Engineer: The target is a STAS/SEC14 domain-containing protein from Alcaligenaceae.

Target sequence: MLGSATNQTYREEPTVTENPFGDTSPRAGKRGYLLLMSAGKDNAKLTQTVLKNVQSAVDENASVLWIDSKGIGIFVSTELVAAEIWTEAMKSQIRTDFQDFRDMLIVEIGADWMARKDARTEHWLTTHVGKPREIPYERRRRPQY

Starting minibinder: GLADLFEMAKEAEGEDKSATLWFKMVVLKQMINDPMYKADPKKRQELIDMYAKVKKMYDEQEAKQ

Predicted structure:
């Protein structure tokens, strides 16, 4: 058996779709998620571990909203679904890393978001989620003349 | 501004100081890599210098433990 040149091409067909009969489903693109995690007691190792896990397995460019010994808020952009994000964030090399865990919430960010103009959060949401939903025309404040 | 992040790190104490410094390094690293600051090389260099100072304080604090 000489070299493996043949194996790079025996799989000459492209990415396999999950739908054998319909149009190709849109490839799973990245979705934006908000992850919130809180500790029952101050535990900096807990919040540090969650951030490190997220950076290593979910989104190396995760955007930290806040982090301290009581918790972390973080935006992630990833192809993973929320249950997978949970699993990776809570992976532990040392059982005591998570002893003061209280709660975690992971939600996908939809188009109906609002952030302070020109903030880092607005920039992130625009980039990774998209333009925010607008106020319906019938409810917009009319110009005053 | 940048000096405020450095001053806040200097106010921490003990194990809380190590964690506070670490959290400040996270924020600084994020700012250094922010596209908003990439267009301003002087400001970006100030962030890099601040990060180095905070990291040195962190390393020194960790060595005490």
């Amino acid at each position: 058996m000489l070299g493996s040149a043949t194996n790079q091409t025996y799989r000459e067909e492209p990415t396999v779709t999950e739908n054998p009969f319909g149009d190709t489903s849109p490839r799973a693109g990245k979705r934006g998620y908000l992850l919130l995690m809180s500790a029952g007691k101050d535990n900096a190792k807990l919040t540090q571990t969650v951030l490190k896990n997220v950076q290593s397995a979910v989104d190396e460019n995760a955007s930290v909203l806040w982090i301290d010994s009581k918790g972390i808020g973080i935006f992630v952009s990833t192809e993973l679904v929320a249950a997978e994000i949970w699993t990776e964030a809570m992976k532990s090399q040392i059982r005591t890393d998570f002893q003061d865990f209280r709660d975690m919430l992971i939600v996908e960010i939809g188009a109906d978001w609002m952030a302070r103009k020109d903030a880092r959060t607005e920039h992130w949401l625009t980039t990774h989620v998209g333009k925010p939903r607008e106020i319906p025309y019938e409810r917009r404040r009319r110009p005053q003349y | 501004g940048l000096a405020d992040l450095f001053e806040m790190a200097k106010e921490a104490e003990g194990e809380d100081k190590s964690a506070t410094l670490w959290f400040k390094m996270v924020v600084l690293k994020q700012m250094i890599n922010d596209p908003m600051y990439k267009a301003d090389p002087k400001k970006r260099q100030e962030l890099i210098d601040m990060y180095a100072k905070v990291k040195k304080m962190y390393d020194e604090q960790e060595a005490k433990q």

Analyst: All structures and binding outcomes here are computed predictions, not measurements.

Engineer: What does A19->Y do in the binder's second helix?

Analyst: Predicted binding is weaker. A19 only grazes target A44 and Q48. Tyrosine may be too bulky there, but the variant has no reliable pose to confirm that.

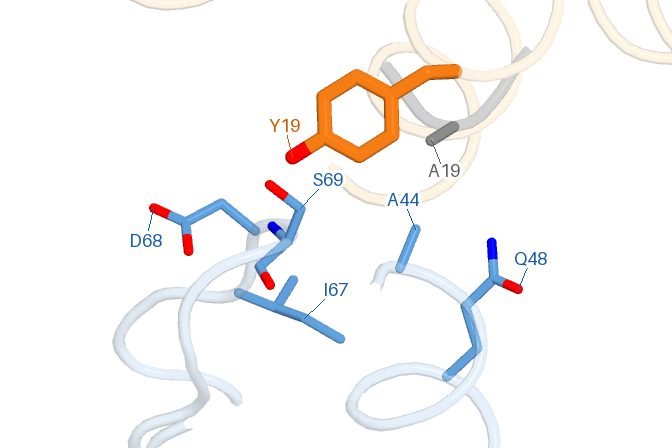
A19->Y is overlaid on the earlier pose, with the old side chain gray, the new one orange, and target residues including A44 and Q48 blue. Dashes in these pictures mark polar contacts in a single prediction; the text follows the consensus of the predictions, so the two can differ.

Engineer: And Q30->R, further along that helix?

Analyst: Computed binding goes down. Q30 rests against target S63, V64 and R120 and hydrogen-bonds to the V64 backbone. Arginine's placement is uncertain, but it may lose that bond and repel R120.

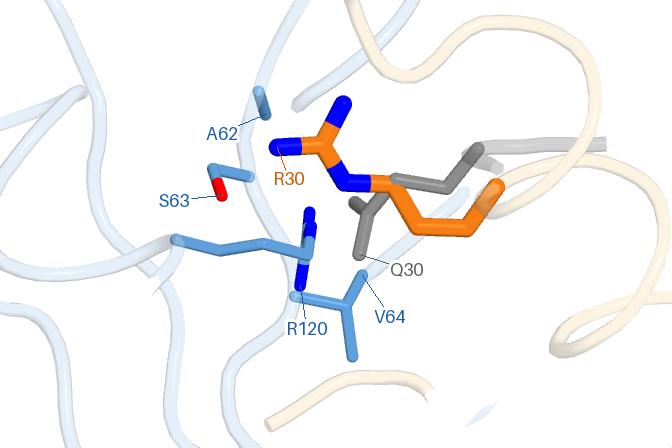
Q30->R is overlaid on the earlier pose near target V64 and R120.

Engineer: What about A19->S together with F23->V?

Analyst: The pair is computed to be unfavorable. F23, also in the second helix, contacts target A44, Q48, I67 and D68. Valine might underfill that space, but the pose is unresolved and the polar serine could also matter.

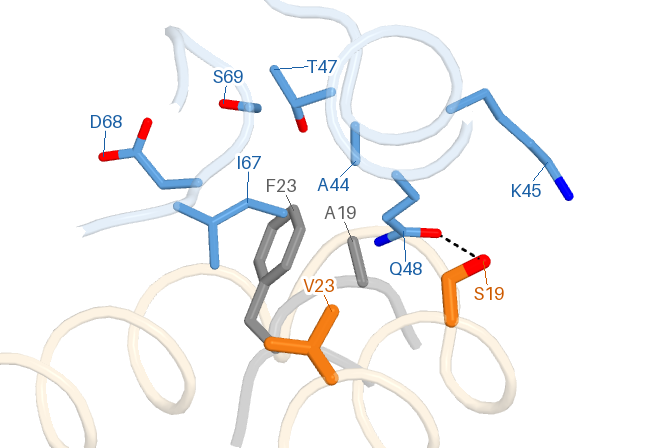
A19->S and F23->V appear with target A44, Q48 and I67.

Engineer: How does Q30->M fare?

Analyst: It weakens predicted binding. No dependable pose emerges, but methionine lacks the amide that bonds to target V64, a plausible cause.

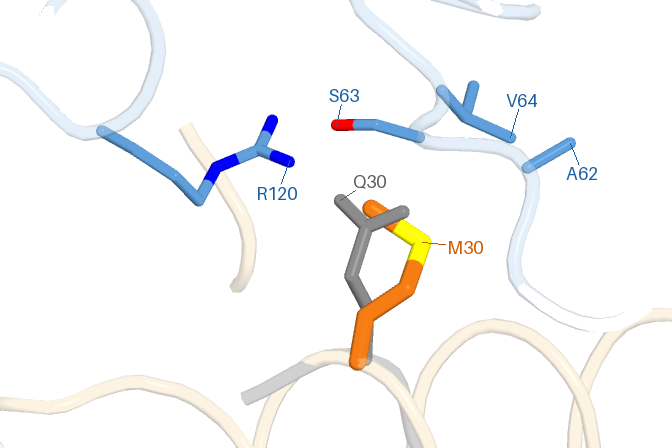
Q30->M is shown beside target S63, V64 and R120.

Engineer: Suppose Q30->M comes with M36->Q?

Analyst: Computed binding again falls below the running best. M36, in a binder loop, only brushes target D118. The geometry is uncertain, and Q30->M is unfavorable alone, so this round says little about position 36.

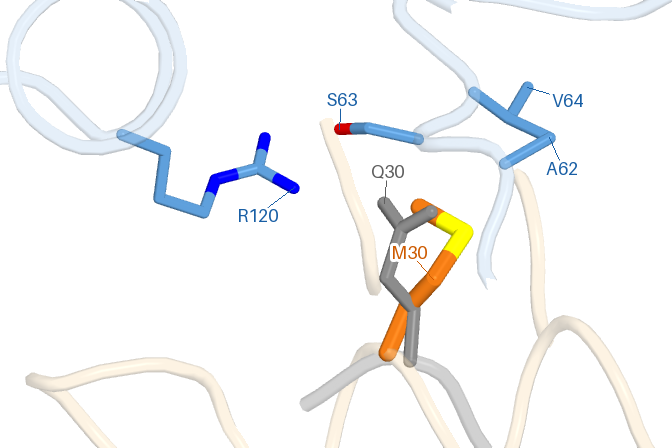
Q30->M appears with target A62, S63, V64 and R120.

Engineer: And A19->G with Q30->I?

Analyst: Predicted binding is weaker, with no trustworthy pose. Glycine may loosen the helix, while isoleucine's side chain cannot hydrogen-bond to target V64. Either could contribute.

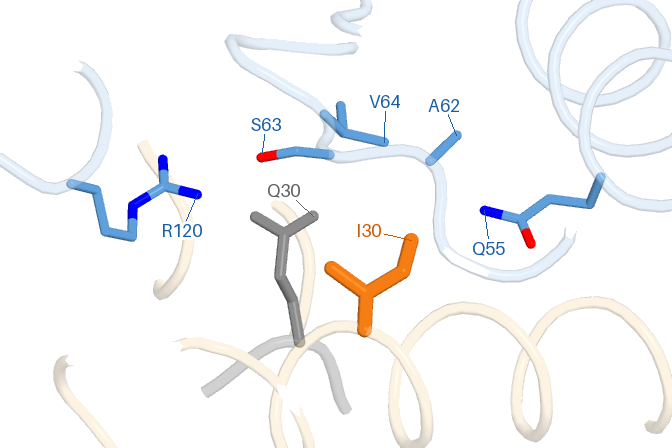
Q30->I is drawn with target Q55, S63, V64 and R120.

Engineer: What happens with D16->N, early in the second helix?

Analyst: Predicted binding is about the same. Neither aspartate nor its neutral counterpart keeps a steady contact with the target in this design, so D16 stays.

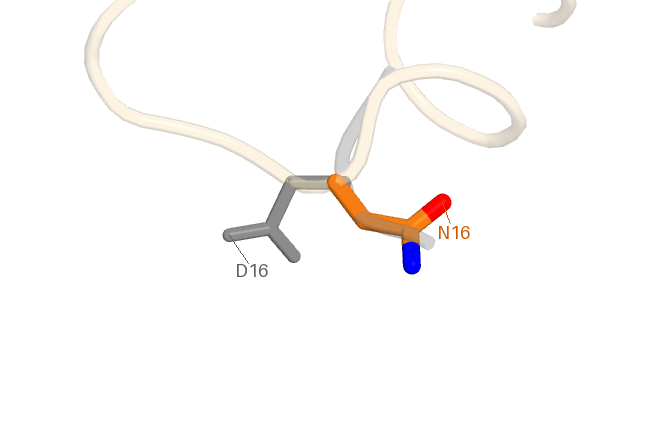
D16->N is shown with the old binder overlaid on the new pose and no target residue close enough to draw.

Engineer: What about Q30->I alone?

Analyst: It is computed to be unfavorable. Though the pose is unclear, another hydrophobic replacement faring poorly suggests that glutamine's bond to target V64 matters.

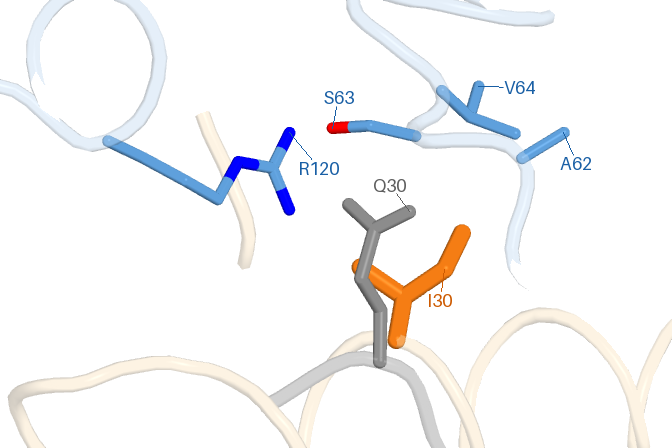
Q30->I appears beside target S63, V64 and R120.

Engineer: And A19->M?

Analyst: Computed binding is essentially unchanged, and the starting design remains the running best. Alanine lightly touches target A44 and Q48, but methionine cannot be placed reliably, so contacts don't explain why it is tolerated.

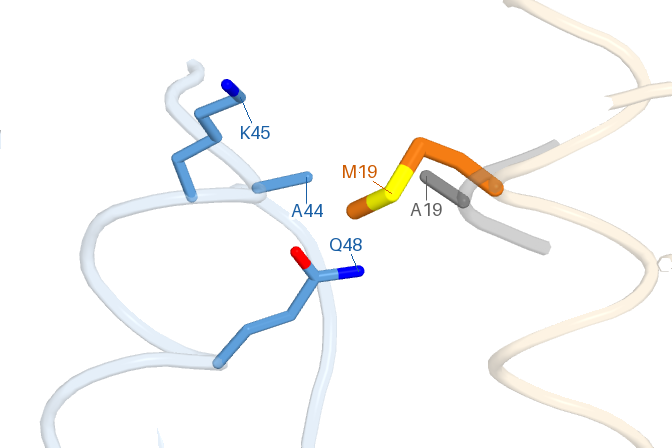
A19->M is overlaid on the earlier pose near target A44, K45 and Q48.

Engineer: How does F23->L fare?

Analyst: Predicted binding is much stronger, and this becomes the running best. Leucine keeps target A44 and I67, gives up Q48 and D68, and adds T47. The binder shifts, bringing its M8 against target A44 and its A19 against A44 and Q48. Leucine may let the helix seat better than phenylalanine does, while reaching further than valine.

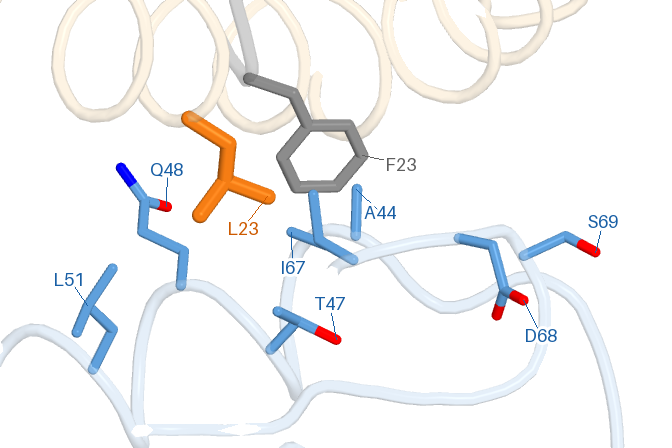
F23->L is shown among target A44, T47, Q48 and I67.

Engineer: With L23 in place, what does D34->E do in the binder's loop?

Analyst: Computed binding holds level. Aspartate already lies against target R120. The longer glutamate adds a salt bridge to it without evident benefit, so D34 stays.

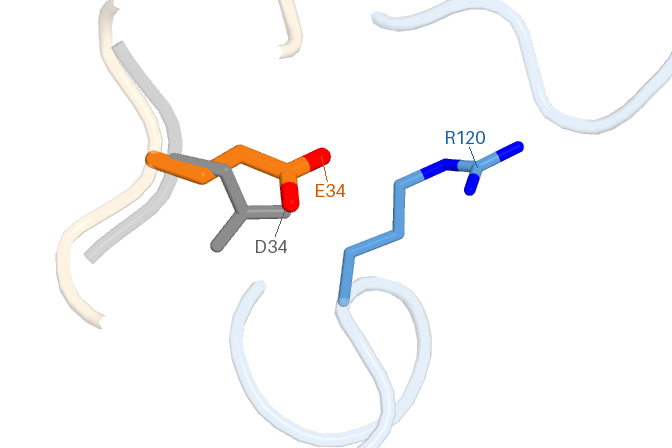
D34->E appears beside target R120.

Engineer: What about W22->Y with Q30->E?

Analyst: Computed binding goes down. In the second helix, W22 covers target Q48, L51 and K52, whereas the smaller tyrosine misses L51. E30 forms a salt bridge with target R120 but loses S63 and the V64 backbone bond. The pose shifts too: binder V26 gains target V64 and I67, L23 trades target T47 for D68, and binder M8 and D34 lose contacts. Either change could be responsible.

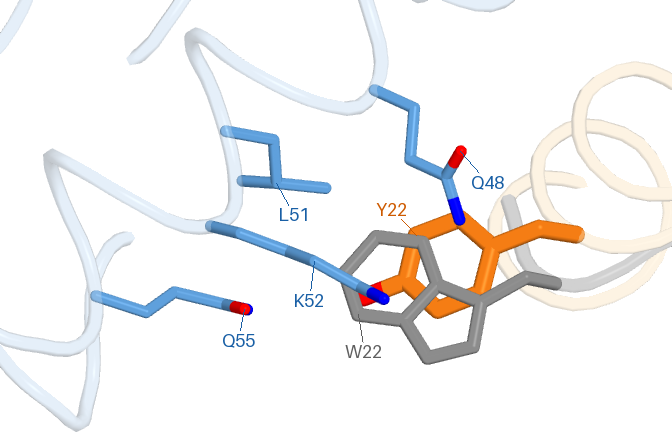
W22->Y is drawn with target Q48, L51 and K52.

Engineer: And A19->L with Q30->M?

Analyst: Predicted binding is far weaker. In the running best, A19 sits against target A44 and Q48, so leucine might crowd them, while methionine removes the amide that bonds to V64. Without a credible pose, both explanations are tentative.

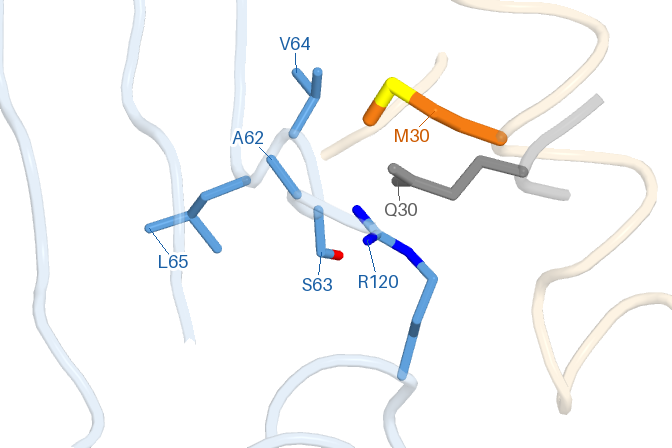
Q30->M is overlaid on the earlier pose near target S63 and V64.

Engineer: What does D4->F do in the binder's first helix?

Analyst: Predicted binding stays about level, and the change is not kept. D4 lies against target D68, pairing two negative charges. Phenylalanine removes that pairing but hardly reaches D68, and binder M8 loses target A44. These effects may cancel.

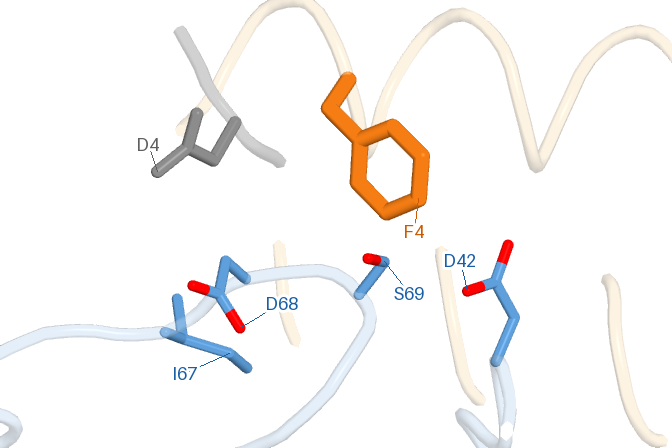
D4->F appears with target D42, I67, D68 and S69.

Engineer: How about Q30->R with D34->H?

Analyst: That is computed to be strongly unfavorable. It replaces both the glutamine bonded to target V64 and the acid beside target R120. A more positive surface may suit that arginine poorly, though the new arrangement is uncertain.

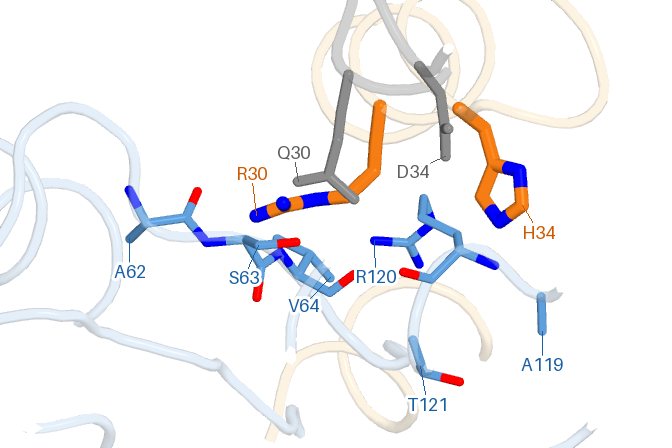
Q30->R and D34->H are overlaid on the earlier pose near target V64 and R120.

Engineer: And D16->N with K24->A?

Analyst: Computed binding goes up sharply, and both changes join L23 in the running best. D16 only skims target A44 and K45, whereas N16 hydrogen-bonds to the backbones of K41 and A44 and rests on D42. Binder M8 moves from target A44 to K41, and binder M36 gains target D118 and R120. Position 24, in the second helix, has no steady target contact before or after.

A neutral amide plausibly suits the backbone and acidic D42 better than a carboxylate does. Still, D16->N alone makes no clear difference in the starting design, so the gain may depend on L23, A24 or both.

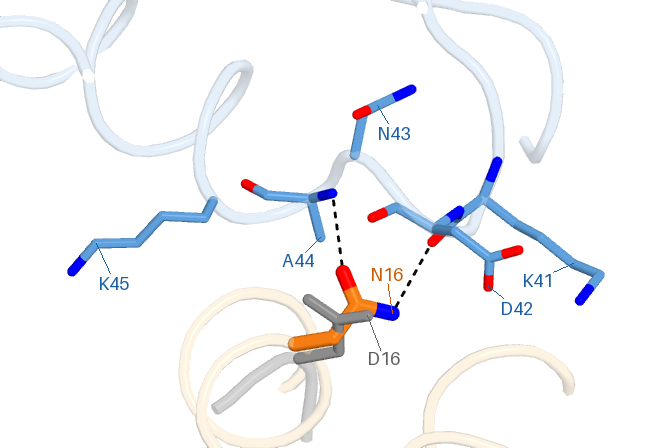
D16->N is shown with target K41, D42 and A44.

Engineer: What does D34->E do on this design?

Analyst: Predicted binding is about the same, so D34 stays. Glutamate again adds a salt bridge to target R120, but binder M36 loses target D118, A119 and R120, possibly offsetting it.

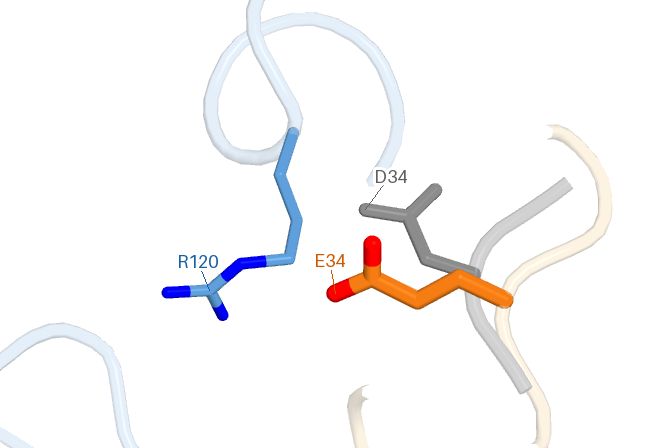
D34->E is drawn beside target R120.

Engineer: Which design is best overall?

Analyst: The one carrying D16->N, F23->L and K24->A, with a confidently modelled interface and far stronger predicted binding than the start.

Its sequence: GLADLFEMAKEAEGENKSATLWLAMVVLKQMINDPMYKADPKKRQELIDMYAKVKKMYDEQEAKQ

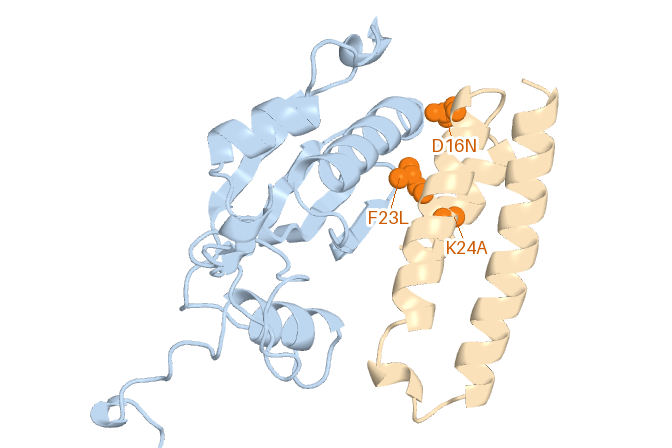
The final complex shows the target in pale blue and the binder in pale orange, with side chains that differ from the start as orange spheres.

Engineer: What does this target want from a binder?

Analyst: The predictions favor a second helix with a hydrophobic middle and polar anchors on either side. Leucine at 23, against target T47 and I67, is the clearest single gain. Around it, small A19 fits against target A44, K45 and Q48, aromatic W22 spans target Q48, L51 and K52, and V26 meets target L51, although no round isolates 22 or 26.

The anchors are neutral amides that bond to the target's backbone: Q30 to V64, and N16, favored alongside L23 and A24, to K41 and A44. In the binder's loop, either acid serves at 34 beside target R120, with M36 lying across target D118, A119 and R120.

The predictions argue against tyrosine at 19 and against replacing Q30 with arginine or a hydrophobic residue. An added salt bridge to target R120 brings no computed gain in these rounds.